This site on a DUF86 domain-containing protein from Cellulomonas poses a problem of mixed chemistry. Its largely helical surface sets small hydrophobic side chains among amides, arginines and glutamates, so a binder must cover the nonpolar parts while accommodating the polar groups beside them. Every structure and outcome described here is a computational prediction, not a measurement.

Target sequence: MSRDPIDALGVALDHLALMERHRTVGDLAMPVVFDAVCMRLSSAIEALSNVPRDWLDEAFGERWPQIRATRNVIAHVYDQIEEQVIRDVVDRELIELTAGVRRMIDRHAPGLEPELP

Starting binder, a 93-residue minibinder: QPEPAENYSEWTPEQWRAYLSLLDIIQLGVEPVRKIAEEEGDEDAKELLEIIEKFIKSDGDEPLTAEELEKIGELSEKLYEKIKEVAEELKEQ

In silico complex, binder last:
């Protein structure tokens, strides 16, 4: 259990930063690279579940439950739906999560800016 | 215990497509659906809104029933373009 919501936010940022590195350096057409991206996205969502709910509501509003549900899609539907549909979902959620995390940083943790690769 | 519940593992591809449609609609915004359901009195939108509100109340954690997924598949097909149009109108305000 996280004792510090800023620590939970930092863990989420680390996963998102690594995910973005995988997307930009790796070849997403390779299944192993895509699997790593999906794992990082799921881990980032899990880390964000440990920040105060008020912060999540401020950053994501009524979309937070939808964002959480992406883990269900990643875990179960990978081989049942066209791969491009899953890739589009992952790209969309990365953009939304990154924007929301930045809003949380600007509001609650100024100075916790991701300078990581 | 963390799950996707075992119910998810029994879902068909069509049920998963319905689930993805629900997620797409929520990302467009719940307010467009509320506007169609409440201001226009659209019975299909009211039914979809009930499912959306259940999903939100459970924080996305509770699997939908097969009946709910079937309804989402039908209702999203009927309403998706309307929801997109209303969502775009609300963004341009």

Each round alters the best design so far, called the reference, and is compared with it.

## Round 1: binder Pro13 and Gln27

The changes are p.Pro13Lys and p.Gln27Arg. Pro13 only grazes target Gln80 and Ile81, while Gln27 hydrogen-bonds to target Arg92 and makes a backbone hydrogen bond with Arg63.

The predicted effect is positive, and this pair enters the reference. Lys13 rests against target Gln80, as binder Trp16 now does too. Arg27 lies along target Gln66 and Arg92 and forms a salt bridge with Glu96, which may offset the like charge of Arg92. Either change could be responsible.

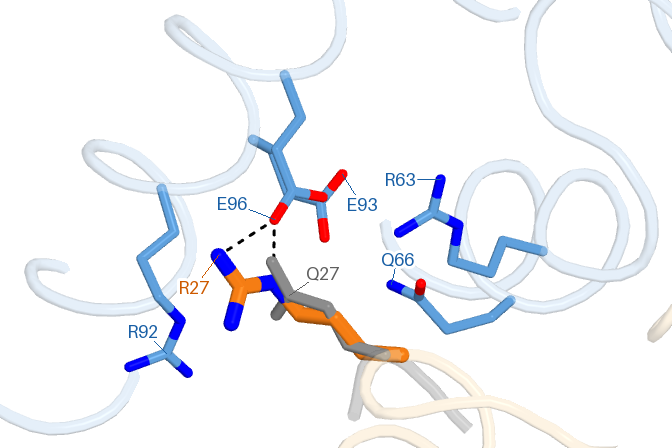
The change p.Gln27Arg, with the old side chain gray, the new one orange, and target Arg63, Gln66, Arg92, Glu93 and Glu96 blue. Here and below, any dashes link polar atoms that lie close in one sampled model; the text counts only contacts that most of the models share.

## Round 2: binder Leu23 and Ile56

Here p.Leu23Tyr accompanies p.Ile56Lys. Leu23 sits against target Gln66 and Ala69, and Ile56 against target Pro65.

Predicted binding is much weaker, so the reference stands. The variant cannot be placed reliably on the target. Both changes bring polar groups to hydrophobic contacts, a plausible cost that cannot be assigned to either alone.

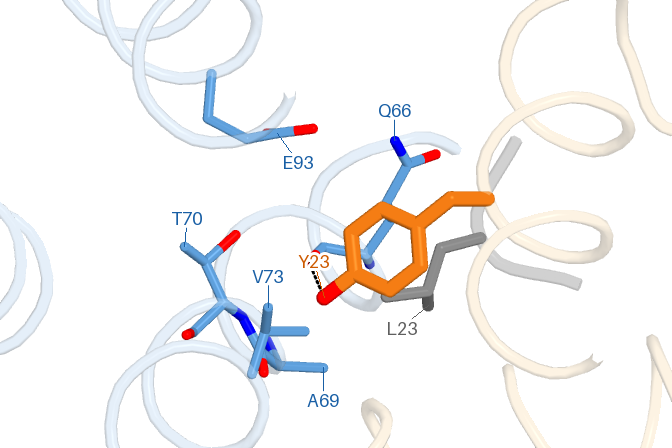
The change p.Leu23Tyr near target Gln66, Ala69, Thr70 and Val73.

## Round 3: binder Arg27

The change p.Arg27Gly removes the side chain that meets target Gln66, Arg92 and Glu96.

The predicted effect is negative, and Arg27 stays. Glycine only brushes target Arg63 and Gln66. Losing the salt bridge and the long side chain probably matters, and glycine also tends to destabilize helices.

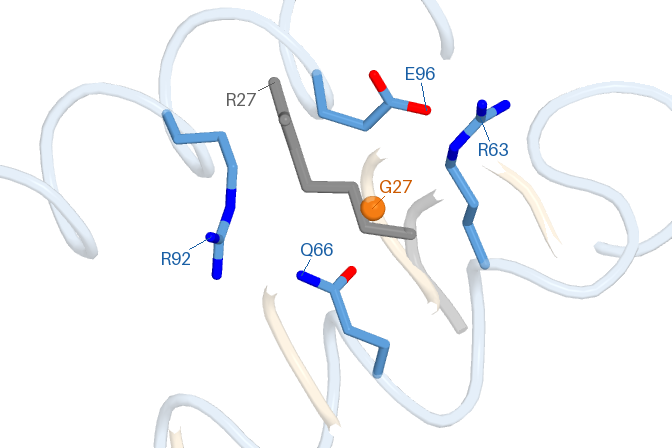
The change p.Arg27Gly with target Arg63, Gln66, Arg92 and Glu96.

## Round 4: binder Leu23

With p.Leu23Phe, an aromatic ring replaces the leucine touching target Gln66 and Ala69.

Predicted binding is stronger, and Phe23 joins the reference. The ring keeps those neighbors and extends to target Thr70 and Val73, suggesting that it fills this patch more completely. Elsewhere, binder Gly60 gains a backbone hydrogen bond with target Asn72, while binder Tyr19 loses contact with target Ala69.

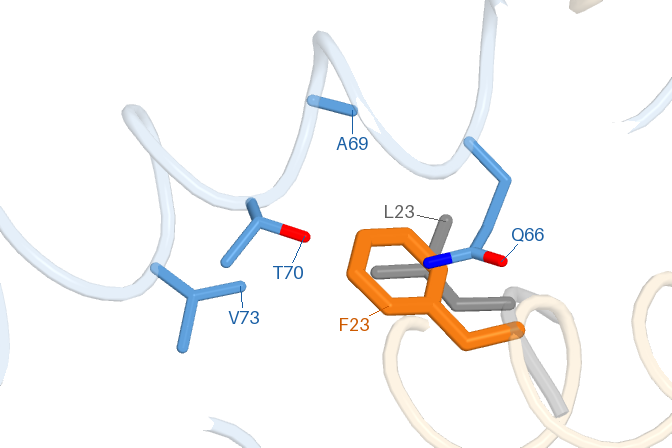
The change p.Leu23Phe among target Gln66, Ala69, Thr70 and Val73.

## Round 5: binder Ser9 and Phe55

This round pairs p.Ser9Lys with p.Phe55Tyr. Ser9 lightly touches target His76, and Phe55 covers target Pro65, Gln66 and Ala69.

The predicted effect is strongly negative, with no dependable binding pose, and neither change is kept. The added hydroxyl may lack a partner, or lysine may fit poorly beside target His76.

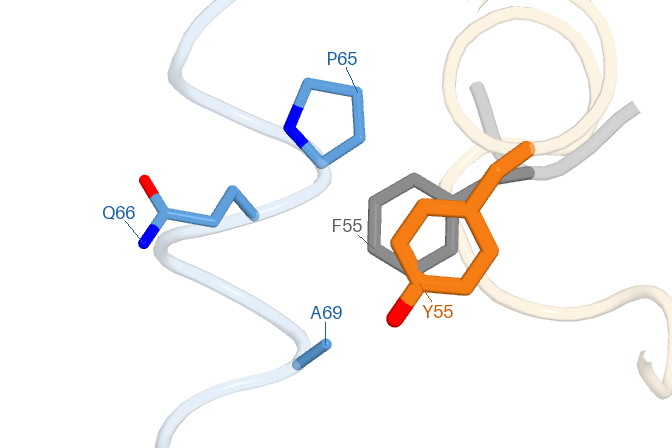
The change p.Phe55Tyr beside target Pro65, Gln66 and Ala69.

## Round 6: binder Tyr8 and Glu74

The changes are p.Tyr8Leu and p.Glu74Lys. Tyr8 lies against target Asn72 and His76 and hydrogen-bonds to Asn72. Glu74 has no lasting contact with the target.

Weaker predicted binding leaves the reference as it is. Leu8 keeps both neighbors but not the hydrogen bond, and binder Gly60 also loses its bond to target Asn72. Lys74 makes no steady contact, so position 8 is the likelier cause.

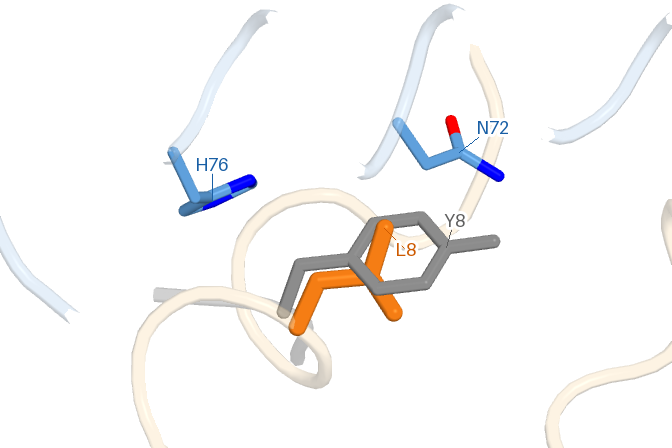
The change p.Tyr8Leu with target Asn72 and His76.

## Round 7: binder Tyr8

Now p.Tyr8Leu is made alone, replacing the ring that touches target His76 and hydrogen-bonds to Asn72.

The predicted effect is negative, so Tyr8 remains. The same hydrogen bonds disappear as in round 6, and the change at position 74 is not needed for a setback. Hydrophobic contact alone seems insufficient beside the amide of target Asn72.

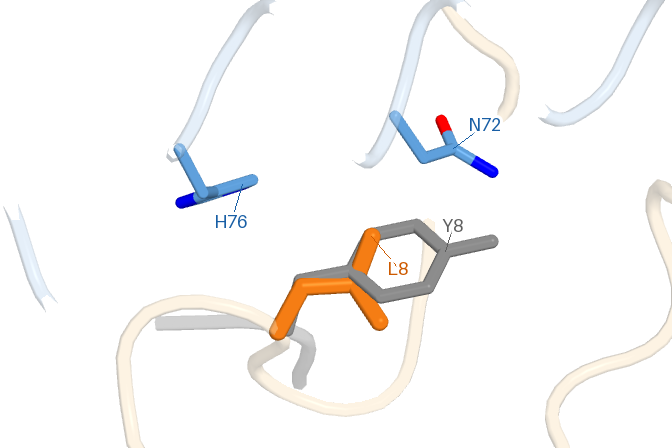
The change p.Tyr8Leu alone, next to target Asn72 and His76.

## Round 8: binder Ser9 and Leu90

Here p.Ser9Gly is combined with p.Leu90Val. Ser9 skims target His76, while Leu90, in the binder's last helix, has no steady target contact.

Predicted binding is far weaker, and both are discarded. The binder shifts, leaving Gly9 just touching target Val77. Binder Tyr8 and Trp16 leave target His76, and Trp16 also trades target Asn72 for Val85. Both changes favor helices less, which might disturb how the binder presents these rings.

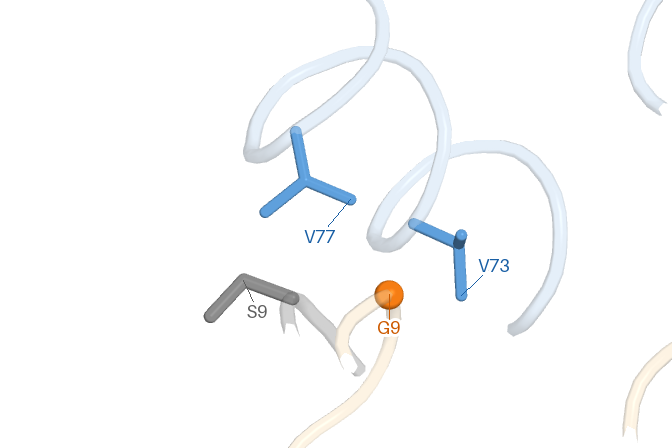
The change p.Ser9Gly near target Val73 and Val77, with the old binder laid onto the new pose.

## Round 9: binder Thr12

The change p.Thr12Ala trims a loop residue that has only glancing contact with target Gln80.

The predicted effect is large and negative, with no reliable pose, and Thr12 is retained. So small a contact does not explain this. Threonine may cap the start of the binder's second helix, which alanine cannot do.

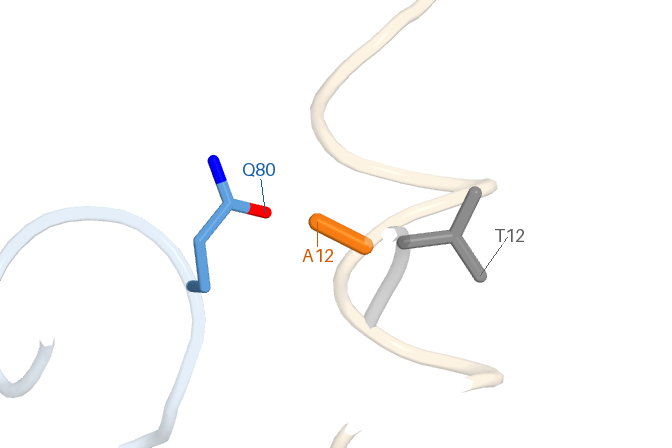
The change p.Thr12Ala near target Gln80, with the variant laid onto the earlier design's pose.

## Round 10: binder Phe23

In p.Phe23Arg, a charged side chain replaces the ring spanning target Gln66, Ala69, Thr70 and Val73.

Predicted binding is much weaker, so Phe23 stays. No trustworthy pose emerges. Burying a charge against these uncharged residues is probably costly, consistent with the better showing of both leucine and phenylalanine.

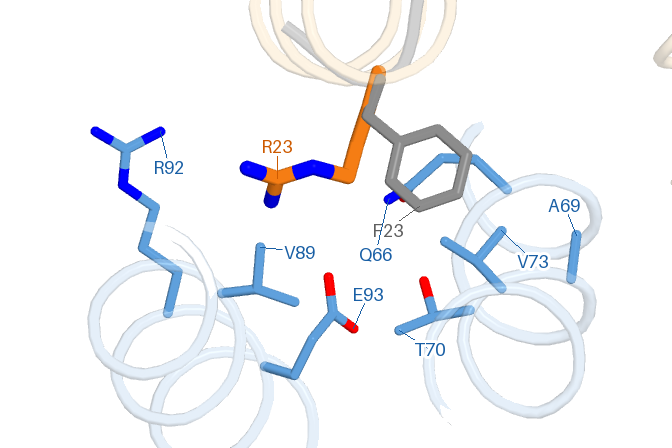
The change p.Phe23Arg with target residues including Gln66, Ala69, Thr70 and Val73.

## Round 11: binder Ser9

This time p.Ser9Gly stands alone, removing a side chain that just reaches target His76.

The predicted effect is negative, though milder than in round 8, and serine is kept. Gly9 grazes target His76 and Gln80, while binder Trp16 loses Gln80. Added flexibility in the first helix may unsettle the neighboring contacts.

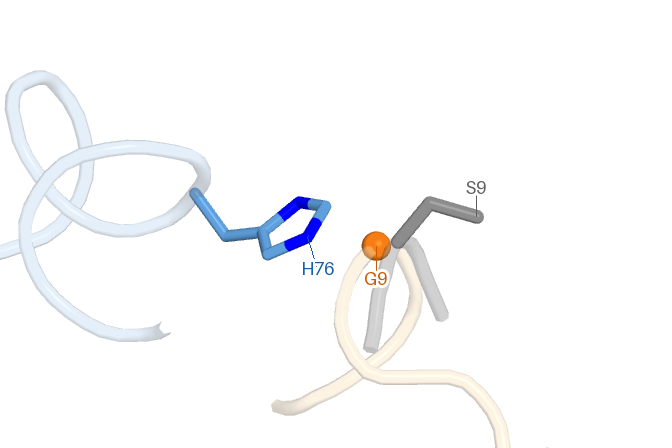
The change p.Ser9Gly beside target His76.

## Round 12: binder Leu20 and Ile26

The pair is p.Leu20Gln and p.Ile26Ala. In the reference, Leu20 nestles against target Val73 and Val89, and Ile26 against target Arg63 and Gln66.

Far weaker predicted binding, without a credible pose, rules the pair out. One change puts an amide against valines and the other removes hydrophobic bulk, so either could be costly.

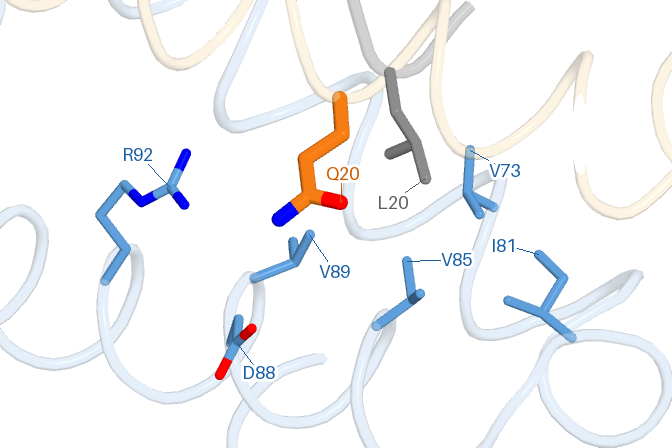
The change p.Leu20Gln among target Val73, Ile81, Val85 and Val89.

## Round 13: binder Ile56 and Asp61

This round makes p.Ile56Pro and p.Asp61Arg. Ile56 touches target Pro65, and Asp61 forms salt bridges with target Arg68 and Arg71.

The predicted effect is strongly negative, and the reference holds. The complex cannot be modelled with confidence. Arginine would turn attraction into repulsion, and proline could distort the binder's fourth helix, but their shares are unknown.

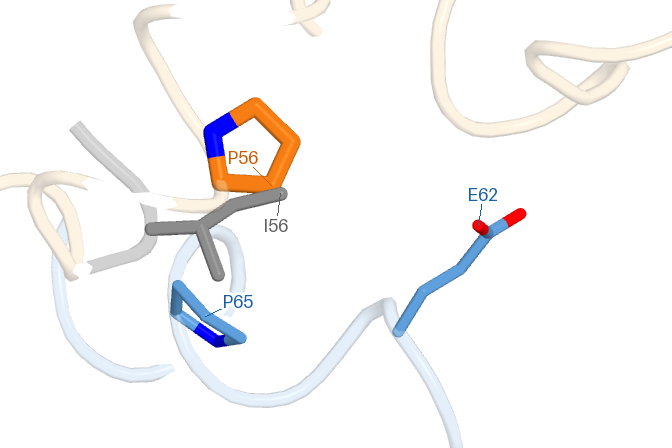
The change p.Ile56Pro near target Glu62 and Pro65.

## Round 14: binder Thr12 and Gly60

The changes p.Thr12Ser and p.Gly60Glu both fall in loops. Thr12 brushes target Gln80, and Gly60 makes a backbone hydrogen bond with target Asn72.

Predicted binding is much weaker, and neither is adopted. Ser12 has no steady target contact, and Glu60 only grazes target Arg68. Binder Asp61 gains a hydrogen bond to target Asn72 but loses its bridge to Arg68, and binder Ile56 leaves target Pro65. The loop may need glycine's backbone freedom, although Ser12 could also contribute.

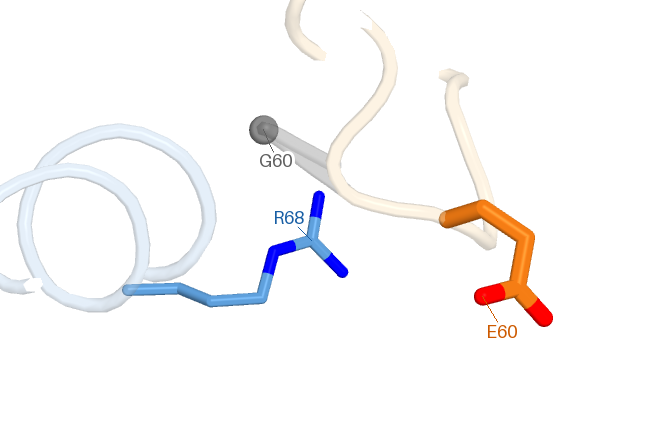
The change p.Gly60Glu near target Arg68, with the old binder laid onto the new pose.

## Round 15: binder Arg34 and Ile56

Here p.Arg34Val joins p.Ile56Thr. Arg34 forms a salt bridge with target Glu62, and Ile56 rests on target Pro65.

The predicted effect is large and negative, so both original residues stay. Val34 has no lasting target contact, Thr56 still meets target Pro65, and binder Trp16 trades target Gln80 for Val77. The missing salt bridge is a likely cost, as may be the greater polarity of threonine.

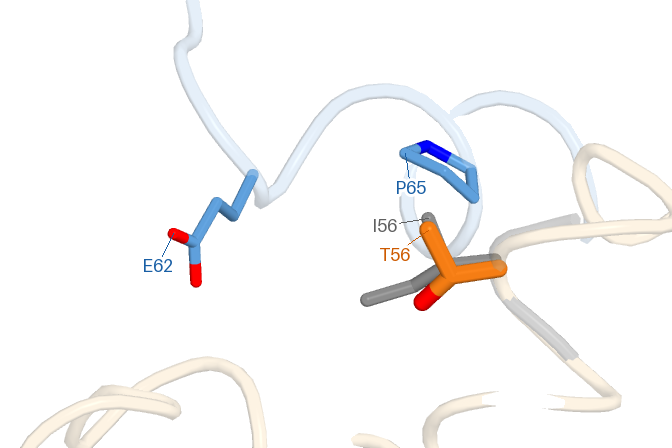
The change p.Ile56Thr with target Glu62 and Pro65.

## Round 16: binder Tyr8 and Ser9

Now p.Tyr8Leu and p.Ser9Gly are combined. Tyr8 engages target Asn72 and His76, and Ser9 skims His76.

Predicted binding is far weaker, a larger drop than with either change alone, and the reference is unchanged. Leu8 now only brushes target His76, and Gly9 only grazes His76 and Val77. A more flexible helix may be unable to hold leucine against the target.

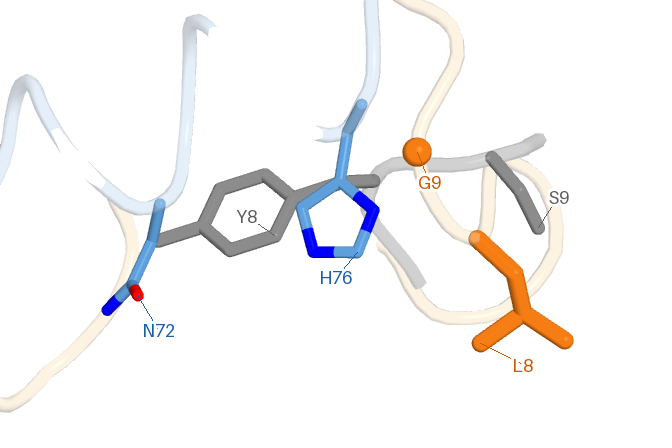
The changes p.Tyr8Leu and p.Ser9Gly beside target Asn72 and His76.

## Round 17: binder Arg27 and Phe55

The changes are p.Arg27Glu and p.Phe55Leu. In the current reference, Arg27 lies against target Arg92, and its salt bridge is with target Glu93. Phe55 covers target Pro65, Gln66 and Ala69.

The predicted effect is strongly negative, no convincing pose is found, and both are dropped. Glutamate might suit target Arg92 but could be repelled by Glu93 and Glu96, while leucine offers less surface than a ring.

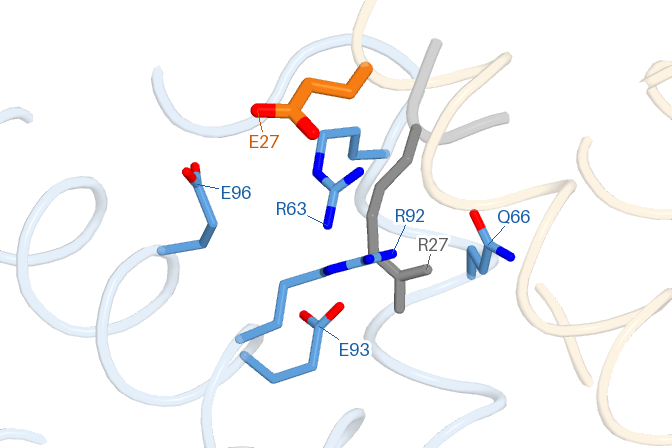
The change p.Arg27Glu near target Arg92, Glu93 and Glu96.

## Round 18: binder Ile26 and Val30

This round pairs p.Ile26Leu with p.Val30Ile. Ile26 contacts target Arg63 and Gln66, and Val30 contacts target Glu62.

Predicted binding is much weaker, so the reference stands. Leu26 keeps only target Arg63, while Ile30 stays against target Glu62 and adds a backbone hydrogen bond to it. The binder moves, costing Tyr8 its hydrogen bond to target Asn72 and pulling Trp16 off target Asn72 and His76. Shape seems to matter even when the chemistry is conserved.

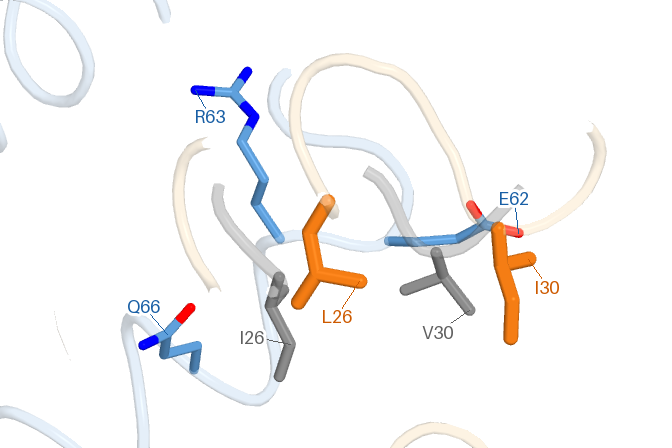
The changes p.Ile26Leu and p.Val30Ile with target Glu62, Arg63 and Gln66.

## Round 19: binder Glu6 and Phe23

Here p.Glu6Val accompanies p.Phe23Leu. Glu6 has no steady target contact, while Phe23 spans target Gln66, Ala69, Thr70 and Val73.

The predicted effect is negative, and neither change is kept. Val6 makes no lasting contact, and Leu23 reaches only target Gln66 and Ala69. Binder Phe55 loses those same residues, and binder Gly60 loses its bond to target Asn72. This mirrors round 4, pointing to the missing ring as the likely cause.

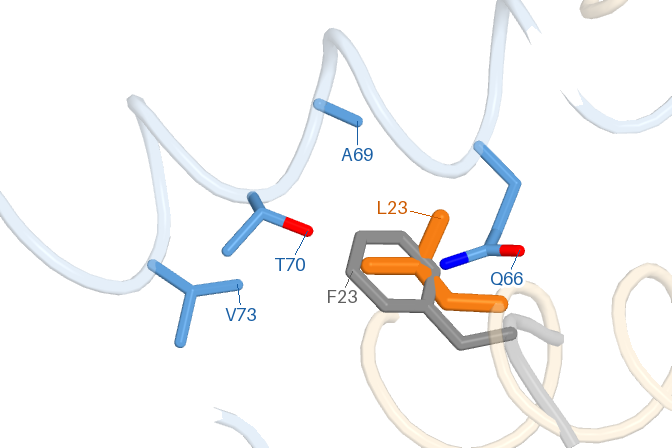
The change p.Phe23Leu among target Gln66, Ala69, Thr70 and Val73.

## What this target wants from a binder

The best design comes from round 4 and carries p.Pro13Lys, p.Leu23Phe and p.Gln27Arg. Its predicted binding is much stronger than that of the starting binder, and its interface is modelled with confidence.

Final binder: QPEPAENYSEWTKEQWRAYLSLFDIIRLGVEPVRKIAEEEGDEDAKELLEIIEKFIKSDGDEPLTAEELEKIGELSEKLYEKIKEVAEELKEQ

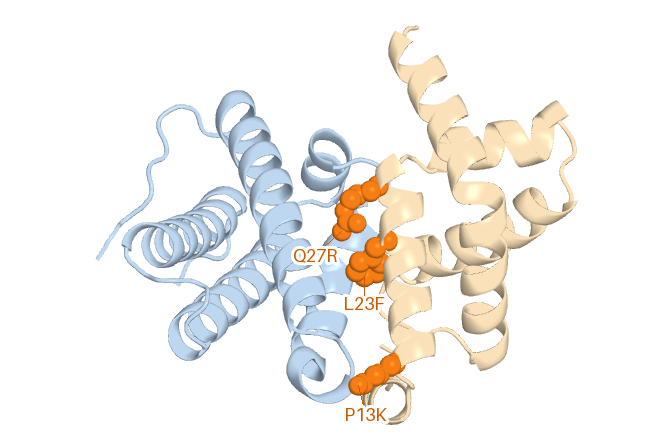
The final complex, with the target pale blue, the binder pale orange, and side chains that differ from the start as orange spheres.

The predictions favor an aromatic and hydrophobic center. Binder Phe23 covers target Gln66, Ala69, Thr70 and Val73 more fully than leucine does, and binder Tyr8 offers target Asn72 a hydrogen bond as well as a ring. Binder Trp16 and Tyr19 share the region around target Asn72 and Val73, though neither is varied. Binder Leu20, Ile26, Val30, Phe55 and Ile56 complete the nonpolar surface, with evidence only from paired changes.

Around this center, the favored design matches charges: binder Asp24 with target Arg92, binder Arg27 with target Glu93 or Glu96, binder Arg34 with target Glu62, and binder Asp59 and Asp61 with target Arg53, Arg68 and Arg71 between them. Of these, only position 27 is tested alone. Binder Lys13 rests on target Gln80, with its own contribution unresolved.

The predictions argue against arginine at binder position 23, leucine at 8, glycine at 9 or 27, and alanine at 12. Less directly, they discourage adding polar groups to hydrophobic contacts, breaking salt bridges and replacing binder Gly60. Even residues that scarcely meet the target, such as binder Ser9 and Thr12, appear worth preserving, perhaps because they hold the interface in shape.